# Substitutions in a nanobody against cytochrome c-552

The target, bacterial cytochrome c-552: MRRLLPFIFLAGLFALGQSPGAKLYSANCQSCHQATGQGIPGAFPPLTHLDKVVQAKGGREYLIRVVLYGLQGPLTVEGKTYNGVMPPFRQLKDEEVANLLNHVLATFAKSKAKPITAQEVKAQRAKPLSPQEVLKSRPPVK

The starting binder, a nanobody (VHH): DVQLQESGGGLVQAGGSLRLSCAASGSVSGILMWGWWRQAPGKEREFVARILSDGNIALADSVKGRFTISIDSAENTLALQMNRLKPEDTAVYYCFAIRGRLYWGQGTQVTVSS

In silico complex, binder last:
Amino acid sequence: MRRLLPFIFLAGLFALGQSPGAKLYSANCQSCHQATGQGIPGAFPPLTHLDKVVQAKGGREYLIRVVLYGLQGPLTVEGKTYNGVMPPFRQLKDEEVANLLNHVLATFAKSKAKPITAQEVKAQRAKPLSPQEVLKSRPPVK
Amino acid sequence: DVQLQESGGGLVQAGGSLRLSCAASGSVSGILMWGWWRQAPGKEREFVARILSDGNIALADSVKGRFTISIDSAENTLALQMNRLKPEDTAVYYCFAIRGRLYWGQGTQVTVSS
Repeated sequence: MRRLLPFIFLAGLFALGQSPGAKLYSANCQSCHQATGQGIPGAFPPLTHLDKVVQAKGGREYLIRVVLYGLQGPLTVEGKTYNGVMPPFRQLKDEEVANLLNHVLATFAKSKAKPITAQEVKAQRAKPLSPQEVLKSRPPVK
Repeated sequence: DVQLQESGGGLVQAGGSLRLSCAASGSVSGILMWGWWRQAPGKEREFVARILSDGNIALADSVKGRFTISIDSAENTLALQMNRLKPEDTAVYYCFAIRGRLYWGQGTQVTVSS
């Protein structure tokens, strides 16, 4: 005679641990830049080529400024012009901005640049810029 | 702060039209971007359309040629004219605005029956 064993379904959360950067991206950025950072053609630029930006002289500082102070005006990304506005996120803490950027760079841009540090973010927070001034600080990349 | 309120949602047959409105209250000077997202049940929020303060417009490919976005500056309202609606357009439609930060409305339901 077979005994009936009770099946205990453990509804375990097999969360692949969401990094703090991944959570920040989902909450703040994904509505515009989409789940894989692909953007929306003509509306919101892709994040997938930011390795070229972060490697350029002044590129780390520029990316930090974009998150802190936003971005306004025309930019060309891979031959397409985006004439838009990105909102500022200066309410994020220095560590949060660093975690967010490092997630974007590692995951979507496949960058091997050294991680952005909270200290670098703090340095840029001390120098407020308008979104138009942030755009003017963009390094020369395609 | 900006407060956004959507209206004009409802039930419509496929091939029909709806016009959504988004009224802005509070301080509306300096809105740099105004637009629409939508969210179908169980799906991520999807971009629909936006207009910039300089009049530059972008639409999602899925709605291009069917939807039109405009601002009535006299009434501080954003409109989305939706023509040739499909069941796939069924979603909650959210107004959003960017002025110093990102603001969302509460959403309005659009249901397109076949």

Numbering is sequential along each chain and follows no antibody scheme. Every structure and change in binding here is computed, not measured.

The site is a largely nonpolar patch formed by the target's loop residues Ile40, Ala43, Phe44, Val85 and Pro87, beside helical Ser31 and Cys32. The binder meets it with Leu32 and Met33 in CDR1, Ala58 in CDR2, Ile98 in CDR3, and framework residues Trp37, Phe47 and Trp104. Each candidate is made from, and compared with, the incumbent, the best design so far.

## 1. Positions 52, 54 and 98

Changing leucine 52 to proline, aspartate 54 to glutamate and isoleucine 98 to leucine is predicted to diminish binding. Beforehand, the binder's Leu52 and Asp54 in CDR2 graze target Asn83, and its Ile98 rests on target Pro87. The candidate cannot be placed reliably. Proline may distort the CDR2 backbone, but its effect is not isolated.

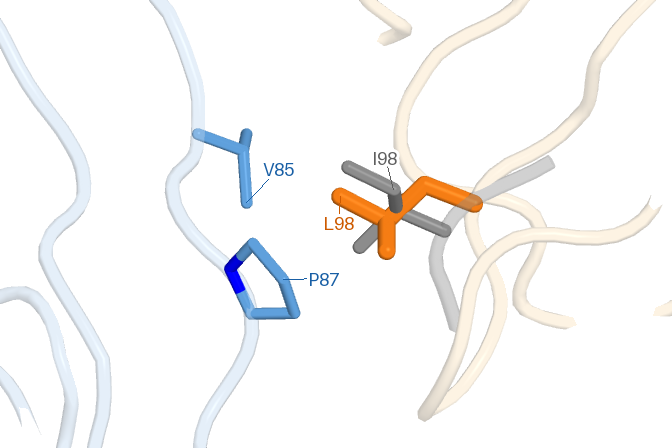
Isoleucine 98 to leucine, with the old side chain gray, the new one orange, and target Val85 and Pro87 blue. Throughout, dashed lines are the polar contacts of just the one model drawn; the discussion ignores those that don't recur across predictions.

## 2. Positions 33, 98 and 101

Methionine 33 to tyrosine, isoleucine 98 to tryptophan and arginine 101 to phenylalanine give a predicted loss. The incumbent's Met33 lies against target Phe44 and Val85, and its Ile98 against target Pro87, while its Arg101 has no lasting partner. Aromatic rings may crowd this patch, though the new arrangement is too uncertain to tell.

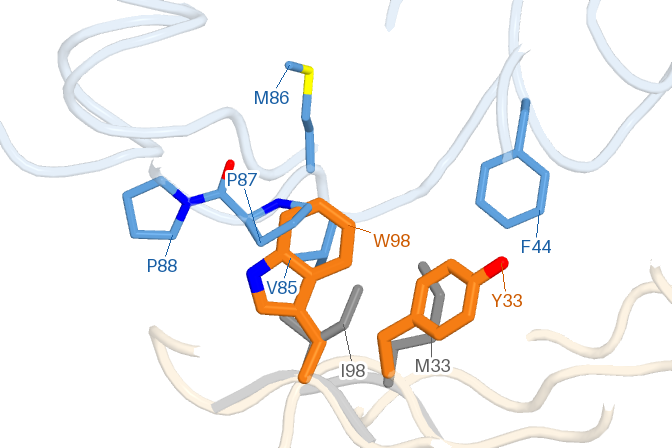
Isoleucine 98 to tryptophan and methionine 33 to tyrosine, overlaid on the earlier pose, with target Phe44, Val85 and Pro87.

## 3. Positions 32, 33 and 100

With leucine 32 to lysine, methionine 33 to tryptophan and glycine 100 to asparagine, the candidate underperforms in silico. Both original CDR1 side chains touch target Val85, while the glycine skims target Pro88. No dependable pose emerges; charge and bulk plausibly suit the small, nonpolar valine poorly.

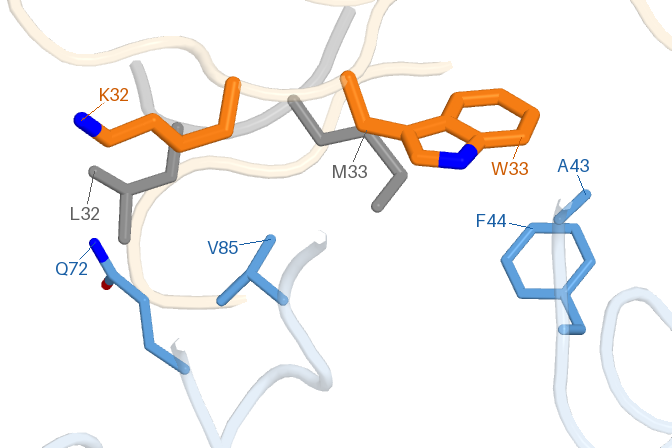
Methionine 33 to tryptophan and leucine 32 to lysine, with target Phe44, Gln72 and Val85.

## 4. Positions 32, 50 and 58

A candidate combining leucine 32 to tyrosine, arginine 50 to lysine and alanine 58 to leucine is predicted to bind more weakly. Originally the leucine meets target Val85, the alanine meets target Ala43, and the arginine brushes target Gly42, Ala43 and Asn83. The new contacts are unresolved, leaving the cause open.

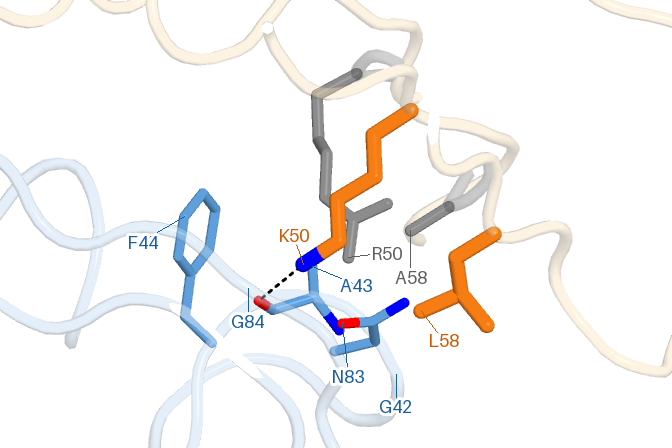
Arginine 50 to lysine and alanine 58 to leucine, with target Gly42, Ala43 and Asn83.

## 5. Position 100

Glycine 100 to alanine is predicted to be neutral. Either CDR3 residue only grazes target Pro88, so the added methyl group seems to find little to cover. Binder Leu52 settles against target Asn83 without evident benefit, and the starting design remains the incumbent.

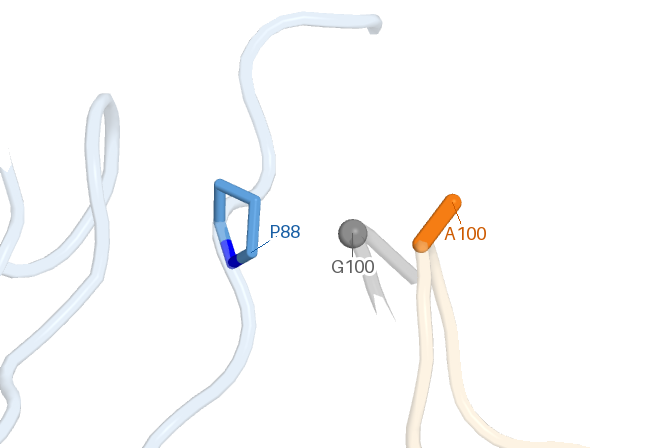
Glycine 100 to alanine, with target Pro88.

## 6. Position 56

Asparagine 56 to serine leaves predicted binding about the same. The CDR2 asparagine scarcely reaches target Asn83, which may explain why a smaller polar residue is tolerated. The candidate's placement is uncertain, however, and the substitution is not kept.

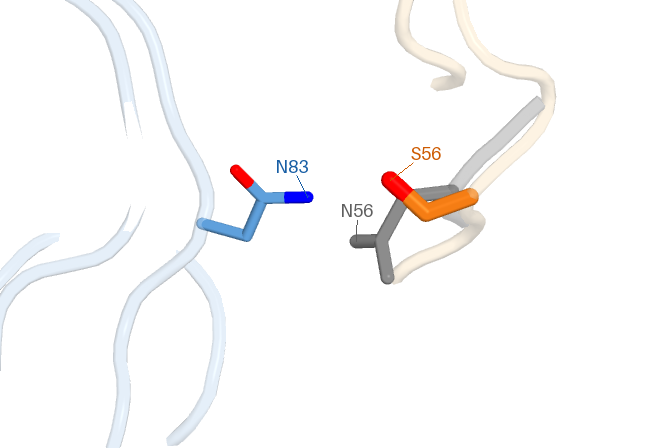
Asparagine 56 to serine, with target Asn83.

## 7. Positions 32, 98 and 101

Together, leucine 32 to tryptophan, isoleucine 98 to leucine and arginine 101 to phenylalanine are predicted to be deleterious. The first two replace side chains resting on target Val85 and Pro87, and no trustworthy pose results. All the replacements are hydrophobic, suggesting that nonpolar character alone is insufficient.

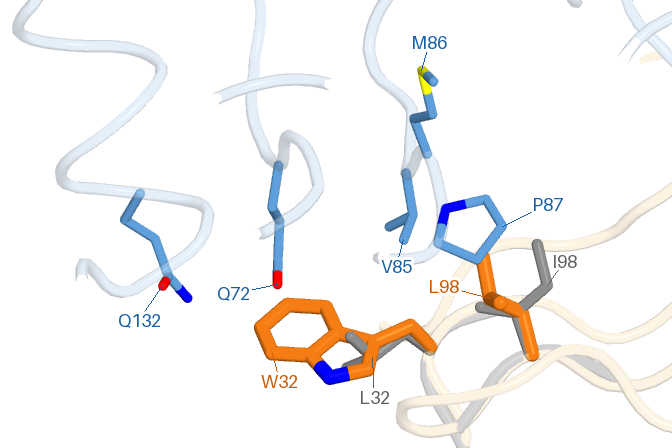
Leucine 32 to tryptophan and isoleucine 98 to leucine, overlaid on the earlier pose, with target Gln72, Val85 and Pro87.

## 8. Positions 56, 58 and 99

Asparagine 56 to aspartate, alanine 58 to valine and arginine 99 to serine are predicted to boost binding greatly, and this candidate becomes the incumbent. Where binder Ala58 reached only target Ala43, valine also covers target Gly42. Glycine leaves its backbone exposed, a plausible seat for a short, branched side chain.

Binder position 56 still just brushes target Asn83, and position 99 has no stable contact before or after. Elsewhere, binder Met33, Arg50 and Leu52 gain packing against target Gly84, Ala43 and Asn83, respectively, while binder Phe47 leaves target Ala43. This candidate alone cannot apportion the credit.

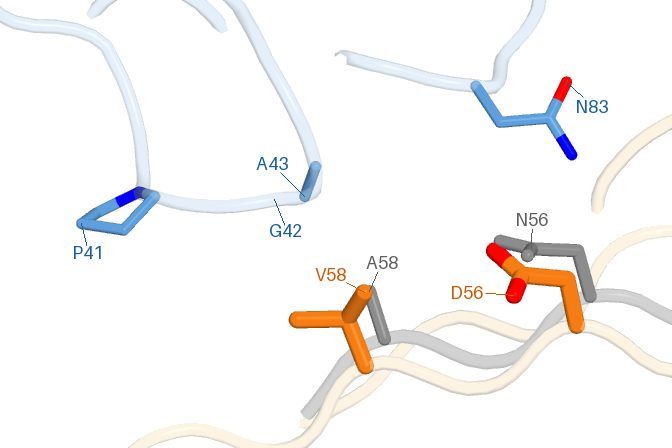
Alanine 58 to valine and asparagine 56 to aspartate, with target Gly42, Ala43 and Asn83.

## 9. Positions 29, 30 and 100

Serine 29 to leucine, glycine 30 to serine and glycine 100 to aspartate yield a predicted gain, and all are carried forward. Neither CDR1 position engages the target steadily, before or after. Binder Gly100 skimmed target Pro87 and Pro88; aspartate skims only the latter. Binder Met33 and Trp37 lose packing against target Gly84 and Cys32, respectively, and binder Arg50 loses a hydrogen bond to the backbone of target Asn83. These contacts do not explain the gain.

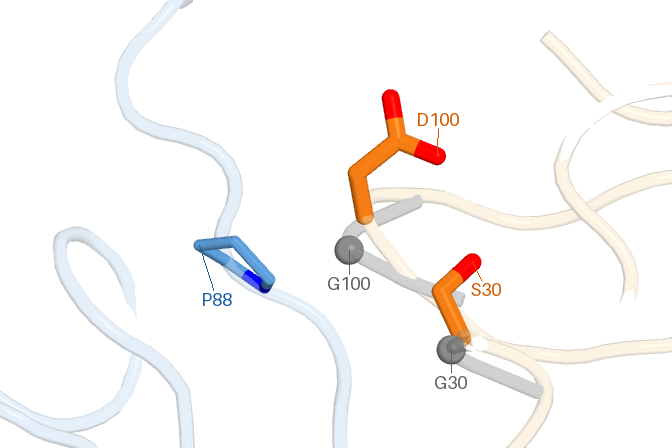
Glycine 100 to aspartate and glycine 30 to serine, with target Pro88.

## 10. Position 58

Returning valine 58 to alanine is predicted to diminish binding. Alanine keeps target Ala43 but gives up target Gly42. Binder Trp37 and Phe47 regain target Cys32 and Ala43, and binder Asp54 hydrogen-bonds to target Asn83, yet these do not compensate. This isolates a contribution from valine, probably its fuller coverage of the loop, and valine stays.

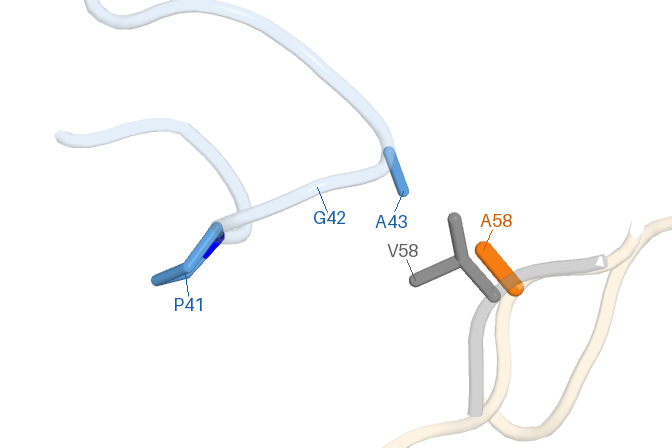
Valine 58 to alanine, with target Pro41, Gly42 and Ala43.

## 11. Positions 52, 100 and 102

The candidate carrying leucine 52 to isoleucine, aspartate 100 to tyrosine and leucine 102 to phenylalanine underperforms in silico. Binder position 52 still meets target Asn83, and position 100 still grazes target Pro88. The visible change is at CDR3 position 102, where leucine lay on target Pro87 but phenylalanine lies against target Asn28 and Phe89. Leaving the proline may be the cost, although the other substitutions could contribute.

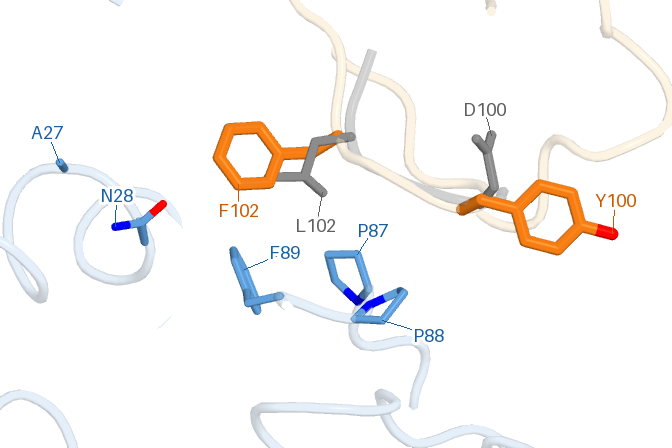
Leucine 102 to phenylalanine and aspartate 100 to tyrosine, with target Asn28, Pro87, Pro88 and Phe89.

## 12. Positions 52, 96 and 102

Leucine 52 to lysine, phenylalanine 96 to tryptophan and leucine 102 to arginine bring a large predicted loss. The lysine trades packing for hydrogen bonds at target Asn83. The arginine leaves target Pro87, leans on target Asn28 and hydrogen-bonds to the backbone of target Ala27 and Asn28.

Binder Phe96 only brushed target Cys32, whereas tryptophan presses on target Phe44. Binder Met33 loses that same ring, and binder Trp37 loses its hydrogen bond to the backbone of target Ser31. The bulkier residue may disturb the centre of the interface more than new polar contacts can repay.

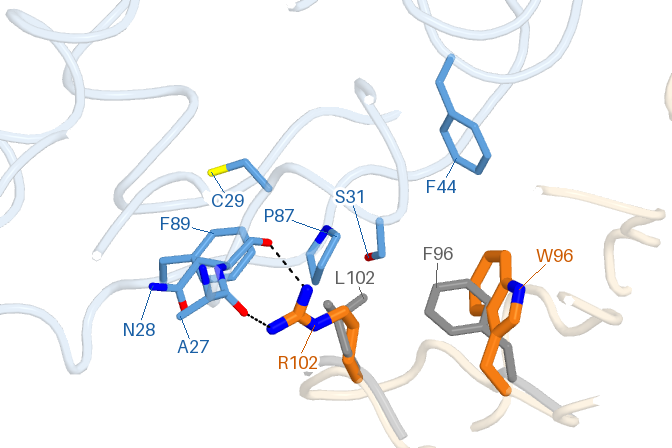
Leucine 102 to arginine and phenylalanine 96 to tryptophan, with target Ala27, Asn28, Phe44 and Pro87.

## 13. Position 102

With leucine 102 to lysine, the binder is predicted to bind more tightly and becomes the incumbent. Lysine keeps leucine's contact with target Pro87, adds target Phe89 and hydrogen-bonds to the backbone of target Asn28. Its flexible hydrocarbon stem can lie along rings while its amine reaches a carbonyl. That combination probably matters, since phenylalanine and arginine, each tried alongside other substitutions, reached the asparagine but abandoned the proline.

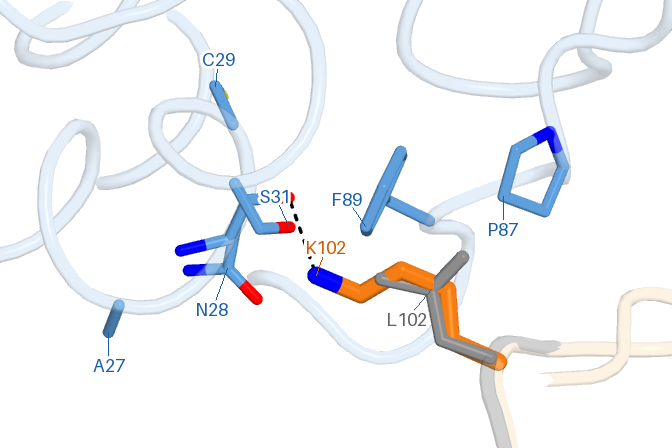
Leucine 102 to lysine, with target Asn28, Pro87 and Phe89.

## 14. Positions 50, 52 and 101

Arginine 50 to tyrosine, leucine 52 to isoleucine and arginine 101 to glutamine are predicted to be strongly deleterious. The incumbent's Arg50, in CDR2, lies on target Ala43 and hydrogen-bonds to the backbone of target Gly42. Tyrosine bonds to the backbone of target Ala43 instead and also touches target Phe44. Binder Val58 loses target Gly42, and binder Trp37 loses packing with target Ser31. The other substituted positions keep their contacts, so suspicion falls on position 50.

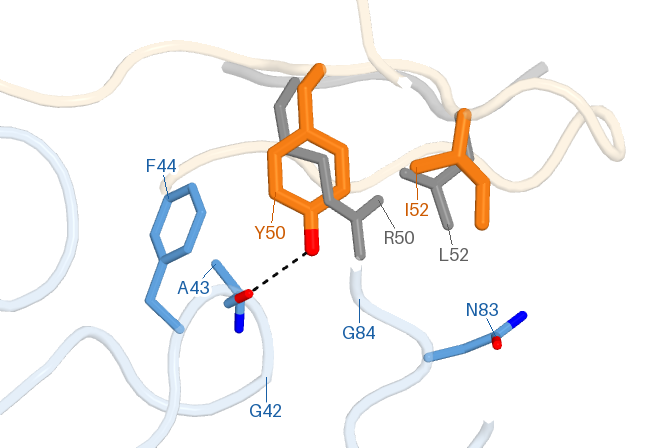
Arginine 50 to tyrosine and leucine 52 to isoleucine, with target Gly42, Ala43, Phe44 and Asn83.

## 15. Position 50

Arginine 50 to alanine is predicted to diminish binding sharply. Alanine holds neither target Gly42 nor Ala43. Binder Met33 also loses target Val85, while binder Phe96 gains target Cys32. This single substitution shows that the arginine matters in the model, perhaps because it anchors the binder on the target loop.

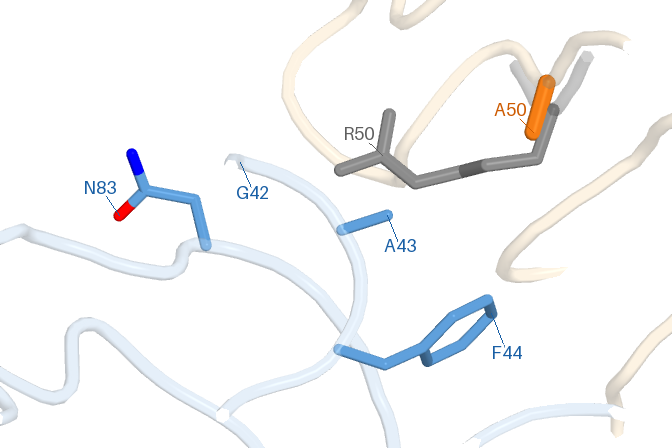
Arginine 50 to alanine, with target Gly42, Ala43 and Phe44.

## 16. Positions 32, 50 and 56

After leucine 32 to phenylalanine, arginine 50 to lysine and aspartate 56 to glutamate, the candidate is predicted to bind far more weakly. Binder Leu32 touched target Gln72 and Val85; phenylalanine retains only the valine. Glutamate packs against and hydrogen-bonds to target Asn83, which aspartate hardly reached. Lysine, like tyrosine earlier, moves its backbone hydrogen bond from target Gly42 to Ala43 and touches target Phe44. Positive charge alone therefore seems not to replace arginine, though lysine is not tested separately.

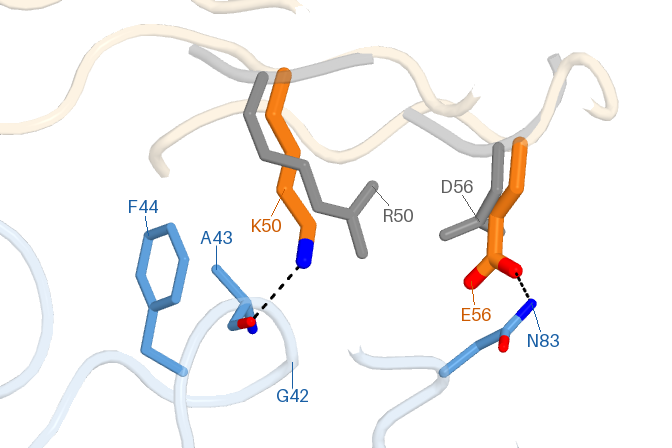
Arginine 50 to lysine and aspartate 56 to glutamate, with target Gly42, Ala43, Phe44 and Asn83.

## 17. Positions 32, 33 and 98

Combining leucine 32 to phenylalanine, methionine 33 to serine and isoleucine 98 to alanine produces a large predicted loss. In the incumbent these side chains converge on target Val85, and also reach target Gln72, Phe44 and Pro87, respectively. The candidate has no reliable placement, but serine and alanine presumably strip away much of this nonpolar cover.

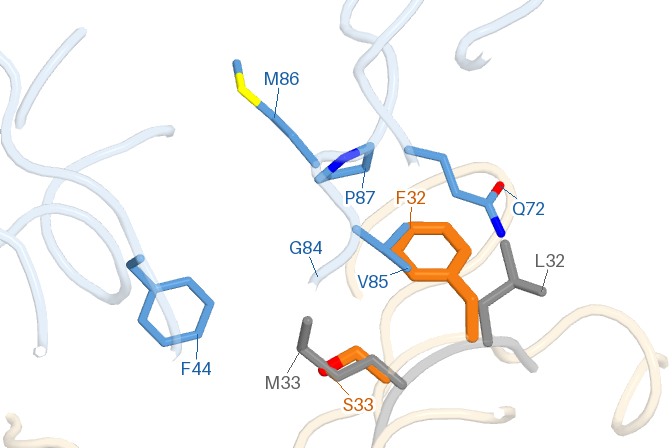
Leucine 32 to phenylalanine and methionine 33 to serine, overlaid on the earlier pose, with target Phe44, Gln72 and Val85.

## 18. Position 50

With arginine 50 to phenylalanine, the candidate underperforms by a wide margin in silico. Its contacts cannot be assigned with confidence, but a phenyl ring cannot donate arginine's hydrogen bond to target Gly42. Taken with tyrosine, alanine and lysine, this suggests that the position needs arginine's particular reach and bonding geometry.

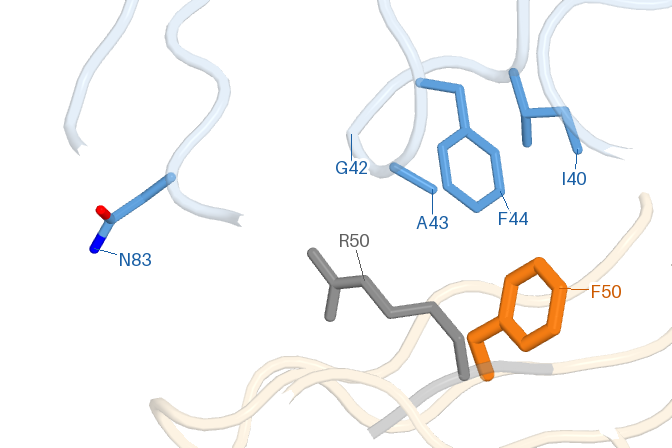
Arginine 50 to phenylalanine, with target Ile40, Gly42, Ala43 and Phe44.

## The resulting design

The best design overall is candidate 13: DVQLQESGGGLVQAGGSLRLSCAASGSVLSILMWGWWRQAPGKEREFVARILSDGDIVLADSVKGRFTISIDSAENTLALQMNRLKPEDTAVYYCFAISDRKYWGQGTQVTVSS

It carries the substitutions of candidates 8, 9 and 13, giving Leu29, Ser30, Asp56, Val58, Ser99, Asp100 and Lys102. It is predicted to bind far more tightly than the starting design, and its interface is modelled with confidence.

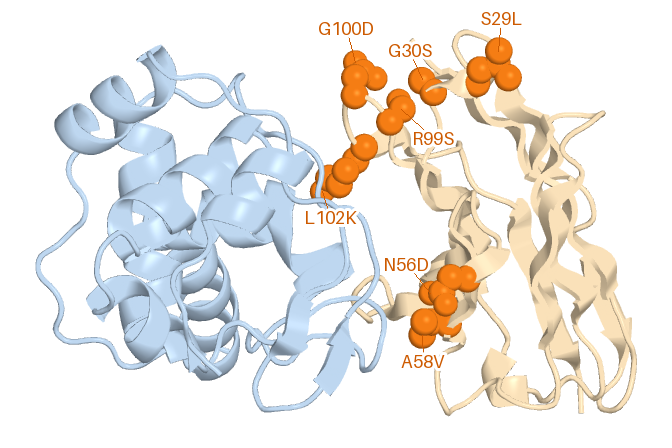
The final complex, with the target pale blue, the binder pale orange and side chains that differ from the start as orange spheres.

## What this target wants from a binder

At the target's Gly42 and Ala43, the predictions favor arginine at binder position 50 to hydrogen-bond to the backbone, and valine at 58 to cover the loop. At binder position 102 they favor lysine, which lies along target Pro87 and Phe89 while reaching the backbone of target Asn28. Single substitutions support each of these choices.

Around target Phe44, Val85 and Pro87, the predictions favor medium-sized nonpolar side chains, namely binder Leu32, Met33 and Ile98, though this evidence comes from combined substitutions. Binder Leu52 adds packing against target Asn83. The framework contacts are untested: binder Trp37, Phe47 and Trp104 together cover target Ser31, Cys32, Ile40 and Phe44, and binder Glu44 hydrogen-bonds to target Gln30.

The predictions argue against replacing binder Arg50, introducing large rings at binder positions 32, 33 or 98, or shrinking the last two. They also caution against adding hydrogen bonds at the expense of existing packing, since several candidates gain polar contacts and still lose predicted binding.